# Editing a minibinder against an Mth938-like domain-containing protein

The target is an Mth938-like domain-containing protein from Paracoccaceae.

Target sequence: MSLLTEANFGASLPIDGYGPGFFRVAGEVHYGNLWLMADQKGDWGGLDDFAALEALSGQIDLLFVGTGPQLAHLPKPLVDALEARGIMCEPMATPTAARSYNVLLSEGRRVGCALLAMPEKV

Starting binder, the first template: DFEDYKALEYLRKEGIEFEIIEDEDGDFYLSVFDNGEVEAFFLDLYSEEQVESVVKDYVENNR

Folding the sequences together gives this model.
Amino acid sequence: MSLLTEANFGASLPIDGYGPGFFRVAGEVHYGNLWLMADQKGDWGGLDDFAALEALSGQIDLLFVGTGPQLAHLPKPLVDALEARGIMCEPMATPTAARSYNVLLSEGRRVGCALLAMPEKV
Amino acid sequence: DFEDYKALEYLRKEGIEFEIIEDEDGDFYLSVFDNGEVEAFFLDLYSEEQVESVVKDYVENNR
Repeated sequence: MSLLTEANFGASLPIDGYGPGFFRVAGEVHYGNLWLMADQKGDWGGLDDFAALEALSGQIDLLFVGTGPQLAHLPKPLVDALEARGIMCEPMATPTAARSYNVLLSEGRRVGCALLAMPEKV
Repeated sequence: DFEDYKALEYLRKEGIEFEIIEDEDGDFYLSVFDNGEVEAFFLDLYSEEQVESVVKDYVENNR
């Protein structure tokens, strides 16, 4: 558990940083796309993977979706599926989404994120 | 502002290349180049002590 988690986040999992194809979450490196909320994280199959995010129903109210190095539109079916489950989606470039997640997490909000990893090569 | 952070002196002492980057939204990152890899650590919204702790853990345990 990283020192950031102990100081500002309690048992929740903040994002310390990121690089090409990976994130550092509470001191641990995660390779590939990531979903994350509170004290849980897992692999995410990207914008076509609804099931991983639908499982967050009842646990979060807001999901930041990191779309890679540039903001991109989310597929309407994904947005509709999550909104039907009480989850509002906010698309952002991945670094912005990770930061926004950390901010709201530190404020005690019921927030999660689903992040496309930054490319190994642009 | 960030130039006086102990984390930066720690990186310099260890011979690890880094850069403070401000993005187009005015948000700051500590970009660390180490072992042929680049990693961006979040700077703003954290205390100097928190940044120092993350950087020390990276250098000592998670490079």

All structures and effects on binding described here are computed predictions, not measurements.

## Round 1: Asp1Ile+Tyr46Phe

Asp1Ile+Tyr46Phe is a predicted gain for binding and becomes the template. Binder position 1 has no steady target contact either way. In a binder loop, Tyr46 touches target Leu4 and Phe9 and hydrogen-bonds to Asn102, whereas Phe46 lies against target Phe9 and Pro14. Binder Leu45 also gains a backbone hydrogen bond with target Ala7. A ring without the hydroxyl may suit this nonpolar patch, but this round cannot separate the edits.

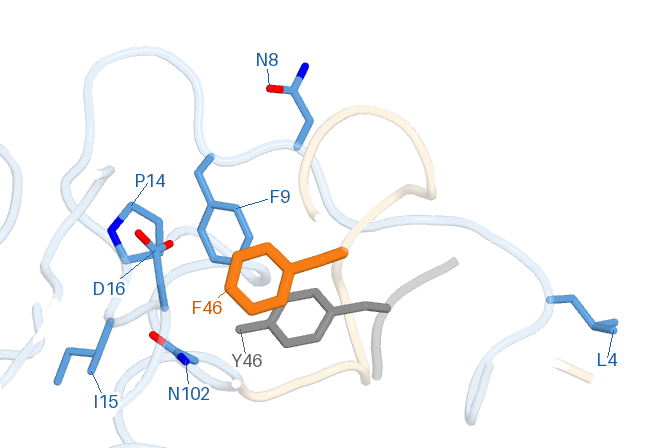
Tyr46Phe, with the old side chain gray, the new one orange, and target residues, including Leu4, Phe9, Pro14 and Asn102, blue. Only one of the repeated predictions is pictured each time, with dashes for its possible hydrogen bonds; the text follows the consensus of the predictions, so the two can differ.

## Round 2: Ala40Ile

Ala40Ile leaves the binder's modelled hold about as it was, and the template stays. Either residue, in the binder's third strand, touches target Tyr18 and pairs with its backbone. The pose shifts, with binder Leu45 trading target Ala7 for Arg99, so gains and losses may cancel.

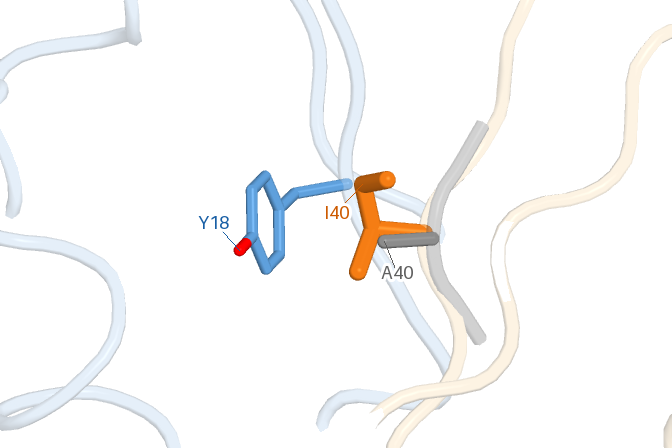
Ala40Ile beside target Tyr18.

## Round 3: Phe42Lys

With Phe42Lys in place, predicted binding falls sharply, and the edit is dropped. Binder Phe42, in the third strand, nestles among target Ile15, Gly17, Tyr18, Ala98 and Arg99 and pairs with the backbone of Asp16. The lysine variant cannot be placed reliably. Putting a positive charge into this pocket, beside an arginine, is probably costly.

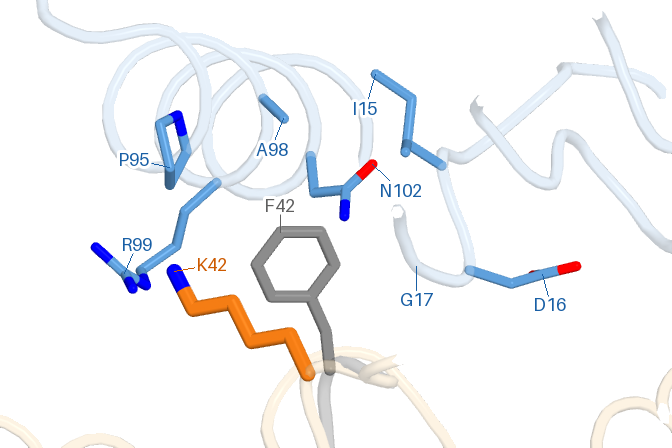
Phe42Lys laid onto the earlier design's pose, among target Ile15, Asp16, Ala98 and Arg99.

## Round 4: Tyr58Phe

The computed effect of Tyr58Phe is strongly favorable for binding, and the edit enters the template. Tyr58, in the binder's second helix, rests against target Arg24, while Phe58 only grazes it. Elsewhere, binder Phe46 gains contact with target Asp16. These small changes do not explain so large a gain.

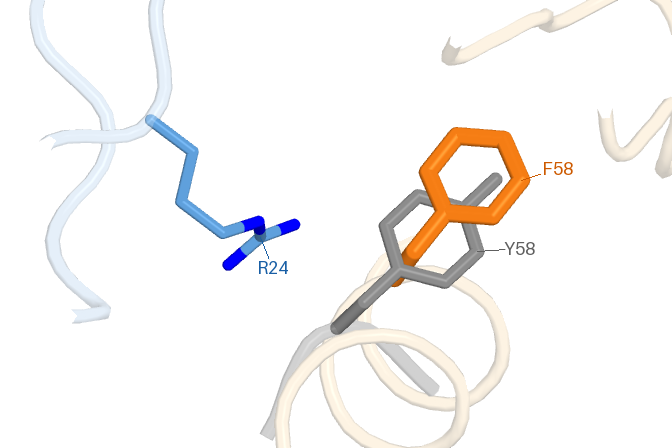
Tyr58Phe near target Arg24.

## Round 5: Asp27Pro+Phe46Lys

Asp27Pro+Phe46Lys is predicted to weaken binding greatly and is not kept. In the template, binder Asp27 touches target Arg99, and binder Phe46 covers target Phe9, Pro14 and Asp16. The variant has no trustworthy placement. Proline may distort the binder's second strand, and lysine may be a poor substitute for the ring, but neither can be blamed alone.

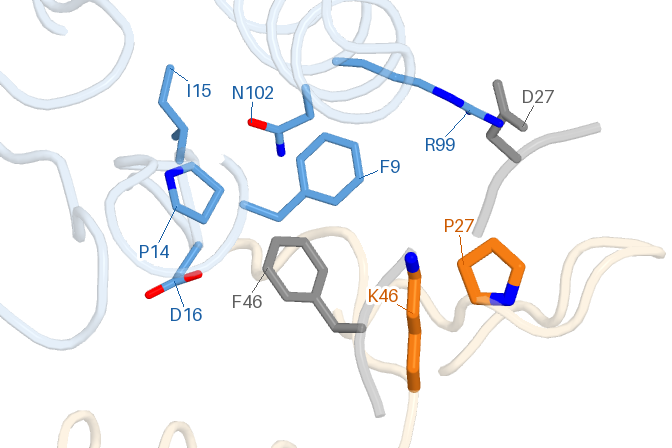
Asp27Pro+Phe46Lys with target Phe9, Pro14, Asp16 and Arg99.

## Round 6: Ala40Ile

Ala40Ile, now on a template carrying Phe58, is a predicted gain for binding and is carried forward. Its own contacts with target Tyr18 persist. Binder Leu45 leaves target Phe9 and Val103 for Arg99, binder Phe46 reaches target Ile15, and binder Gln50 hydrogen-bonds to target Asp16. Isoleucine generally suits strands, but given the neutral result in round 2, its benefit seems to depend on the rest of the binder.

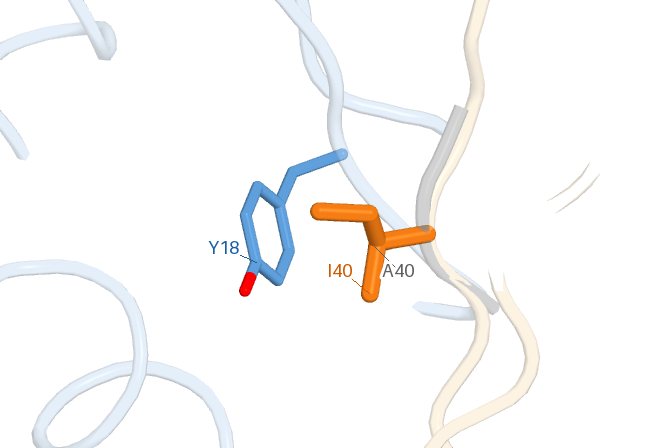
Ala40Ile next to target Tyr18.

## Round 7: Glu39Trp

Glu39Trp leaves the modelled hold much looser than the template's and is discarded. Glu39, in the binder's third strand, lies against target Phe22 and Arg24 and forms a salt bridge with the latter. Tryptophan touches both and adds target Val29, but cannot pair charges. Binder Phe42 also loses its backbone bond to target Asp16. Extra surface apparently does not repay these losses.

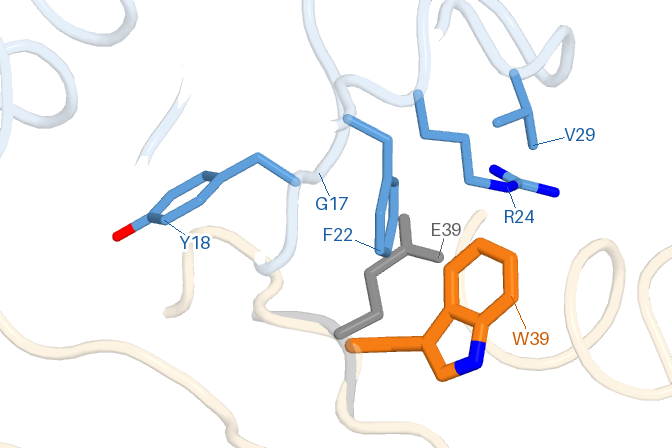
Glu39Trp with target Phe22, Arg24 and Val29.

## Round 8: Phe28Tyr

With Phe28Tyr in place, predicted binding stays level, and the template is unchanged. Phe28, in the binder's second strand, only brushes target Arg99, while Tyr28 hydrogen-bonds to it through the backbone. That bond does not use the added hydroxyl, which may be why the edit matters little.

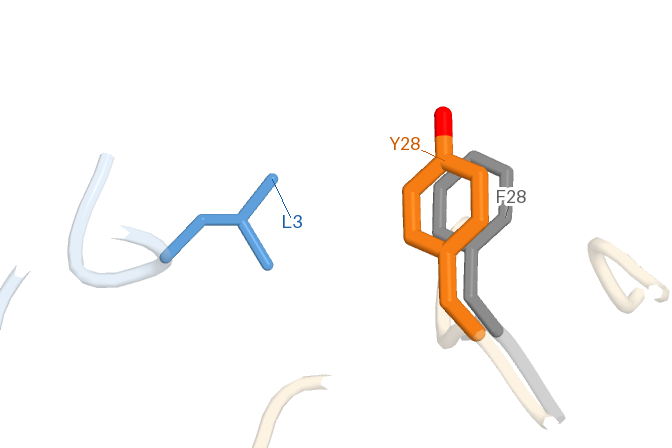
Phe28Tyr with target Leu3.

## Round 9: Phe46Asp

The expected effect of Phe46Asp is strongly unfavorable for binding, so Phe46 stays. The binder's ring sits against target Pro14, Ile15 and Asp16, and with aspartate no dependable complex emerges. The edit likely both removes nonpolar contact and brings a negative charge close to target Asp16.

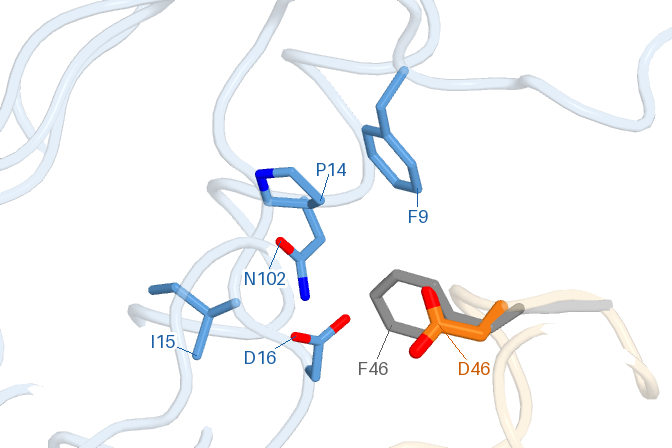
Phe46Asp laid onto the earlier design's pose, near target Phe9, Pro14, Ile15 and Asp16.

## Round 10: Phe42Trp

Phe42Trp greatly weakens computed binding and is set aside. Tryptophan touches the same target residues as phenylalanine, Ile15 through Tyr18 plus Ala98 and Arg99, but the backbone hydrogen bond with target Asp16 disappears. The larger ring may wedge the strands apart. Taken with the lysine result, this suggests a pocket selective for both size and chemistry.

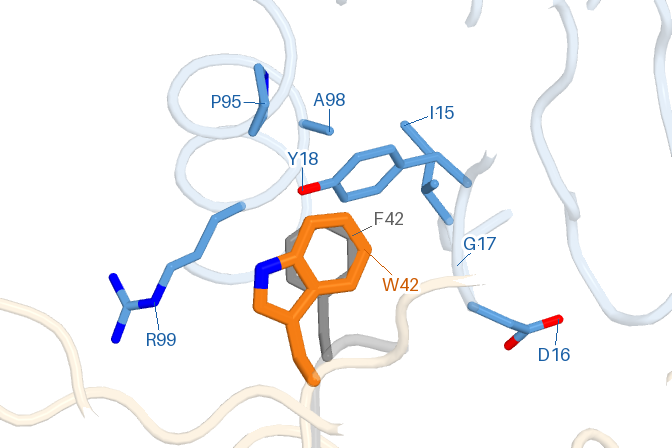
Phe42Trp among target Ile15, Asp16, Tyr18, Ala98 and Arg99.

## Round 11: Asp27Tyr+Ile40Trp

Asp27Tyr+Ile40Trp is predicted to be binding-neutral and is not adopted. Binder Tyr27 touches target Arg99 and Val103 but gives up aspartate's salt bridge. Binder Trp40 keeps the backbone pairing with target Tyr18 and spreads onto Gly19 and Pro20. Target Arg99 also loses its bridge to binder Asp44 while gaining binder Asp23 and Asp25 as partners. These exchanges may offset one another.

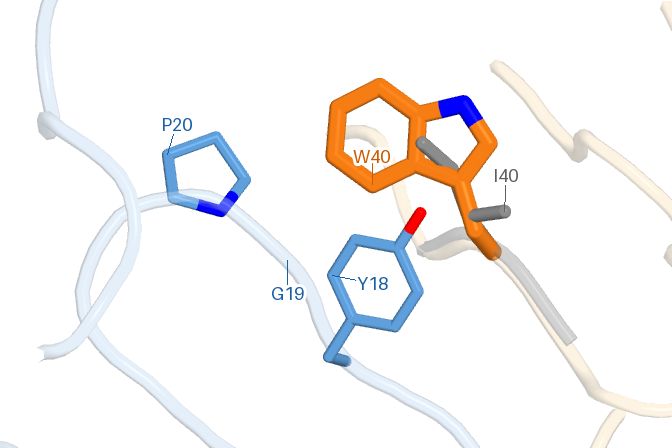
Ile40Trp beside target Tyr18, Gly19 and Pro20.

## Round 12: Ile1Asp

Ile1Asp leaves the modelled hold tighter, so the starting residue returns to the template. Neither side chain at the binder's N-terminus contacts the target steadily, and the only contact change is a lost hydrogen bond between binder Gln50 and target Asp16. The contacts do not account for the gain.

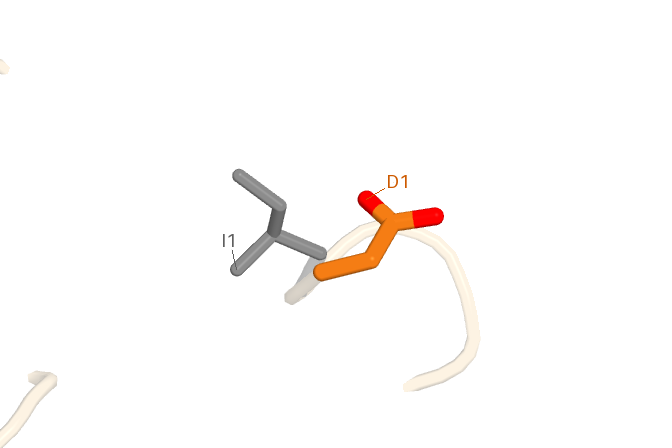
Ile1Asp, with no target residue close enough to be drawn.

## Round 13: Asp27His

With Asp27His in place, computed binding stays level, and the template keeps Asp27. Histidine still lies against target Arg99, with a hydrogen bond replacing the salt bridge. As round 11 also suggests, the charge at binder position 27 seems dispensable, perhaps because other binder acids lie nearby.

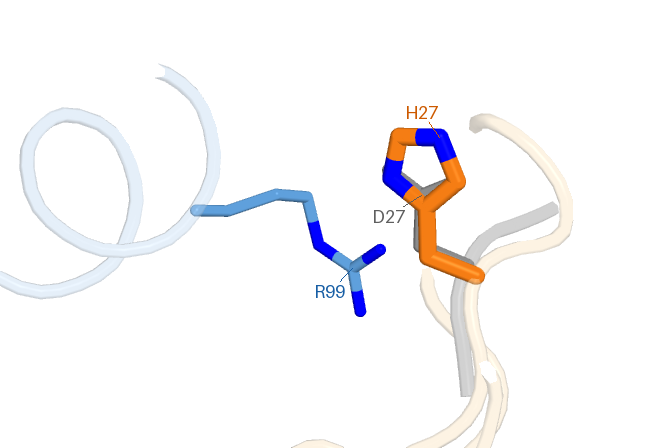
Asp27His beside target Arg99.

## Round 14: Asp57Gln

The predicted effect of Asp57Gln is neutral for binding, and it is not carried forward. In the binder's second helix, a salt bridge to target Arg24 becomes a hydrogen bond, while the backbone of binder Gly36 gains a bond to target Lys121. An uncharged polar partner appears sufficient here.

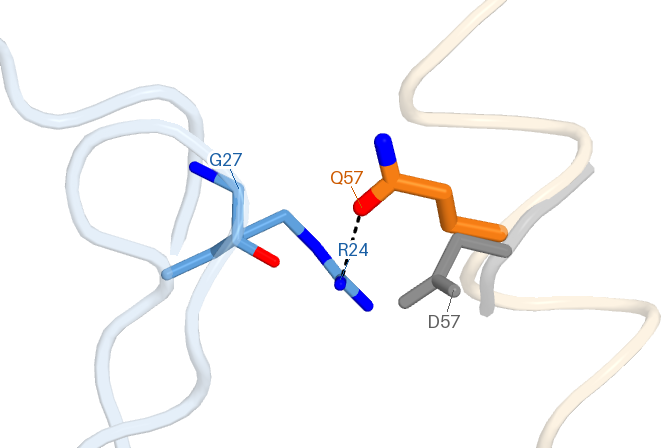
Asp57Gln with target Arg24 and Gly27.

## Round 15: Phe46Tyr

Phe46Tyr is expected to weaken binding greatly and is dropped. Phenylalanine lies against target Phe9, Pro14, Ile15 and Asp16. Tyrosine instead touches target Leu4 and hydrogen-bonds to Asn102 and the backbone of Ile15, while binder Phe42 loses its backbone bond to target Asp16. Satisfying the hydroxyl seems to pull the ring from its seat. This isolated reversal, together with round 12, points to Tyr46Phe as the useful edit in round 1.

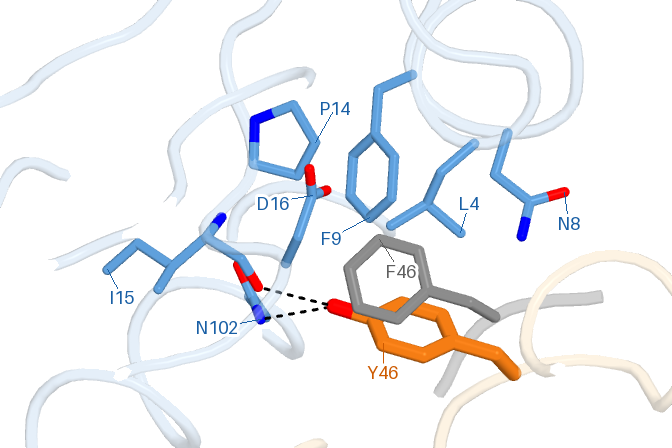
Phe46Tyr among target Leu4, Phe9, Pro14, Ile15, Asp16 and Asn102.

## Round 16: Gln50Arg

Gln50Arg is binding-neutral in the prediction, and the template stands. Gln50, in the binder's second helix, hydrogen-bonds to target Asn8 and the backbone of Thr5. Arginine swaps these for salt bridges with target Glu6 and Asp16, apparently an even trade.

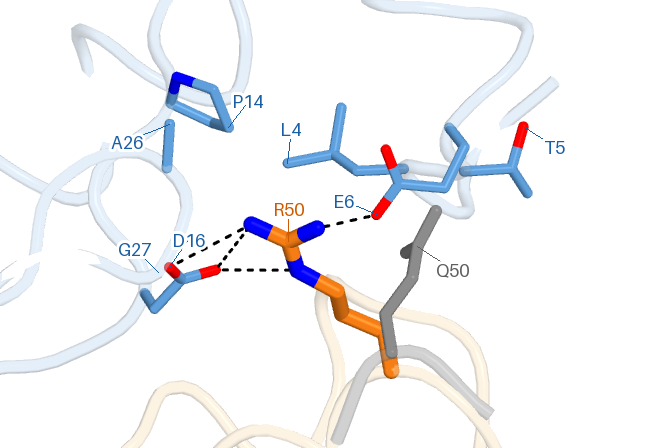
Gln50Arg near target Thr5, Glu6 and Asp16.

## Round 17: Glu39Gln

Glu39Gln leaves the predicted hold far looser than the template's and is not kept. Glutamine still touches target Phe22 but offers Arg24 a hydrogen bond in place of the salt bridge. Binder Leu45 and Phe46 also lose contact with target Arg99 and Ile15, respectively. Because glutamine nearly matches glutamate in size, the missing charge is the likeliest cause.

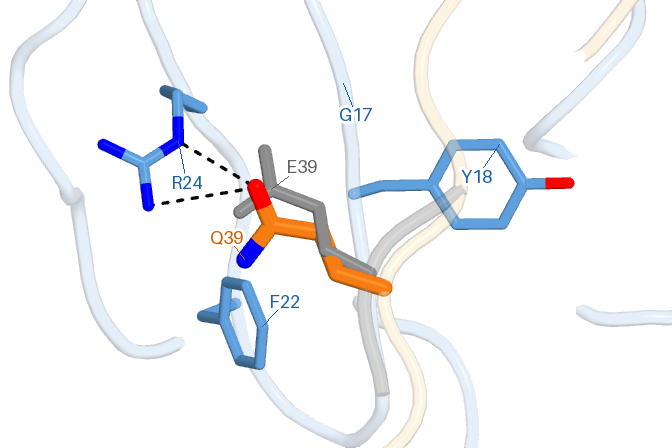
Glu39Gln with target Tyr18, Phe22 and Arg24.

## Round 18: Glu39His

With Glu39His in place, modelled binding falls steeply, and the template keeps Glu39. Histidine retains target Phe22 but no longer engages Arg24, and binder Phe42 and Leu45 lose touch with target Arg99. Every replacement tried here removes the salt bridge, which supports a need for negative charge.

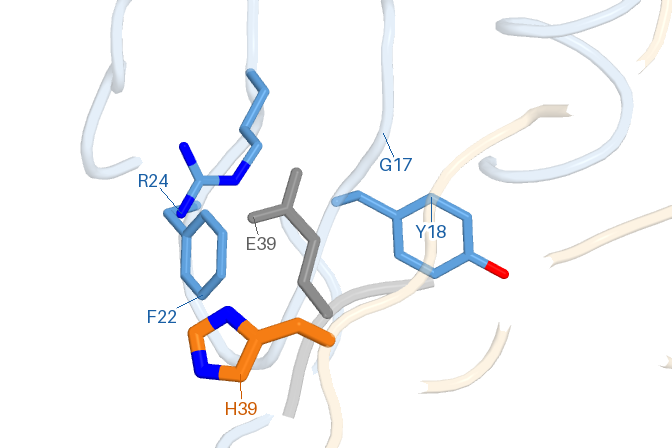
Glu39His with target Tyr18, Phe22 and Arg24.

## The overall best design

The best design is the template from round 12. It differs from the start by Ala40Ile+Tyr46Phe+Tyr58Phe and is predicted to bind far better, with a confidently modelled interface.

Final sequence: DFEDYKALEYLRKEGIEFEIIEDEDGDFYLSVFDNGEVEIFFLDLFSEEQVESVVKDFVENNR

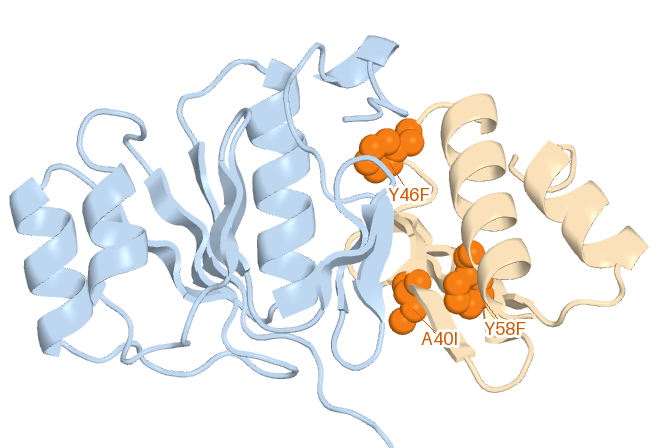
The whole final complex, with the target pale blue, the binder pale orange, and side chains that differ from the start as orange spheres.

## What this target wants from a binder

The predictions favor a binder strand that pairs with the target's backbone, binder position 40 with target Tyr18 and position 42 with target Asp16. Along that strand, they favor glutamate at 39, bridging to target Arg24, and phenylalanine at 42, seated between the target's strand and its helix at Ala98 and Arg99. In the following loop, they favor phenylalanine at 46, against target Phe9, Pro14, Ile15 and Asp16.

Phenylalanine at binder position 58 and aspartate at 1 are also preferred, for reasons the contacts leave open, and isoleucine at 40 helps once Phe58 is present. Binder positions 27, 28, 50 and 57 are more permissive, each accepting a replacement that makes a polar contact.

The edits to avoid are those that remove the charge at binder position 39, put a charge or a larger ring at 42, or put a charge or a hydroxyl at 46. At these positions, the new contacts and hydrogen bonds that replacements make do not compensate, in predicted binding, for a lost salt bridge, a displaced ring or broken backbone pairing.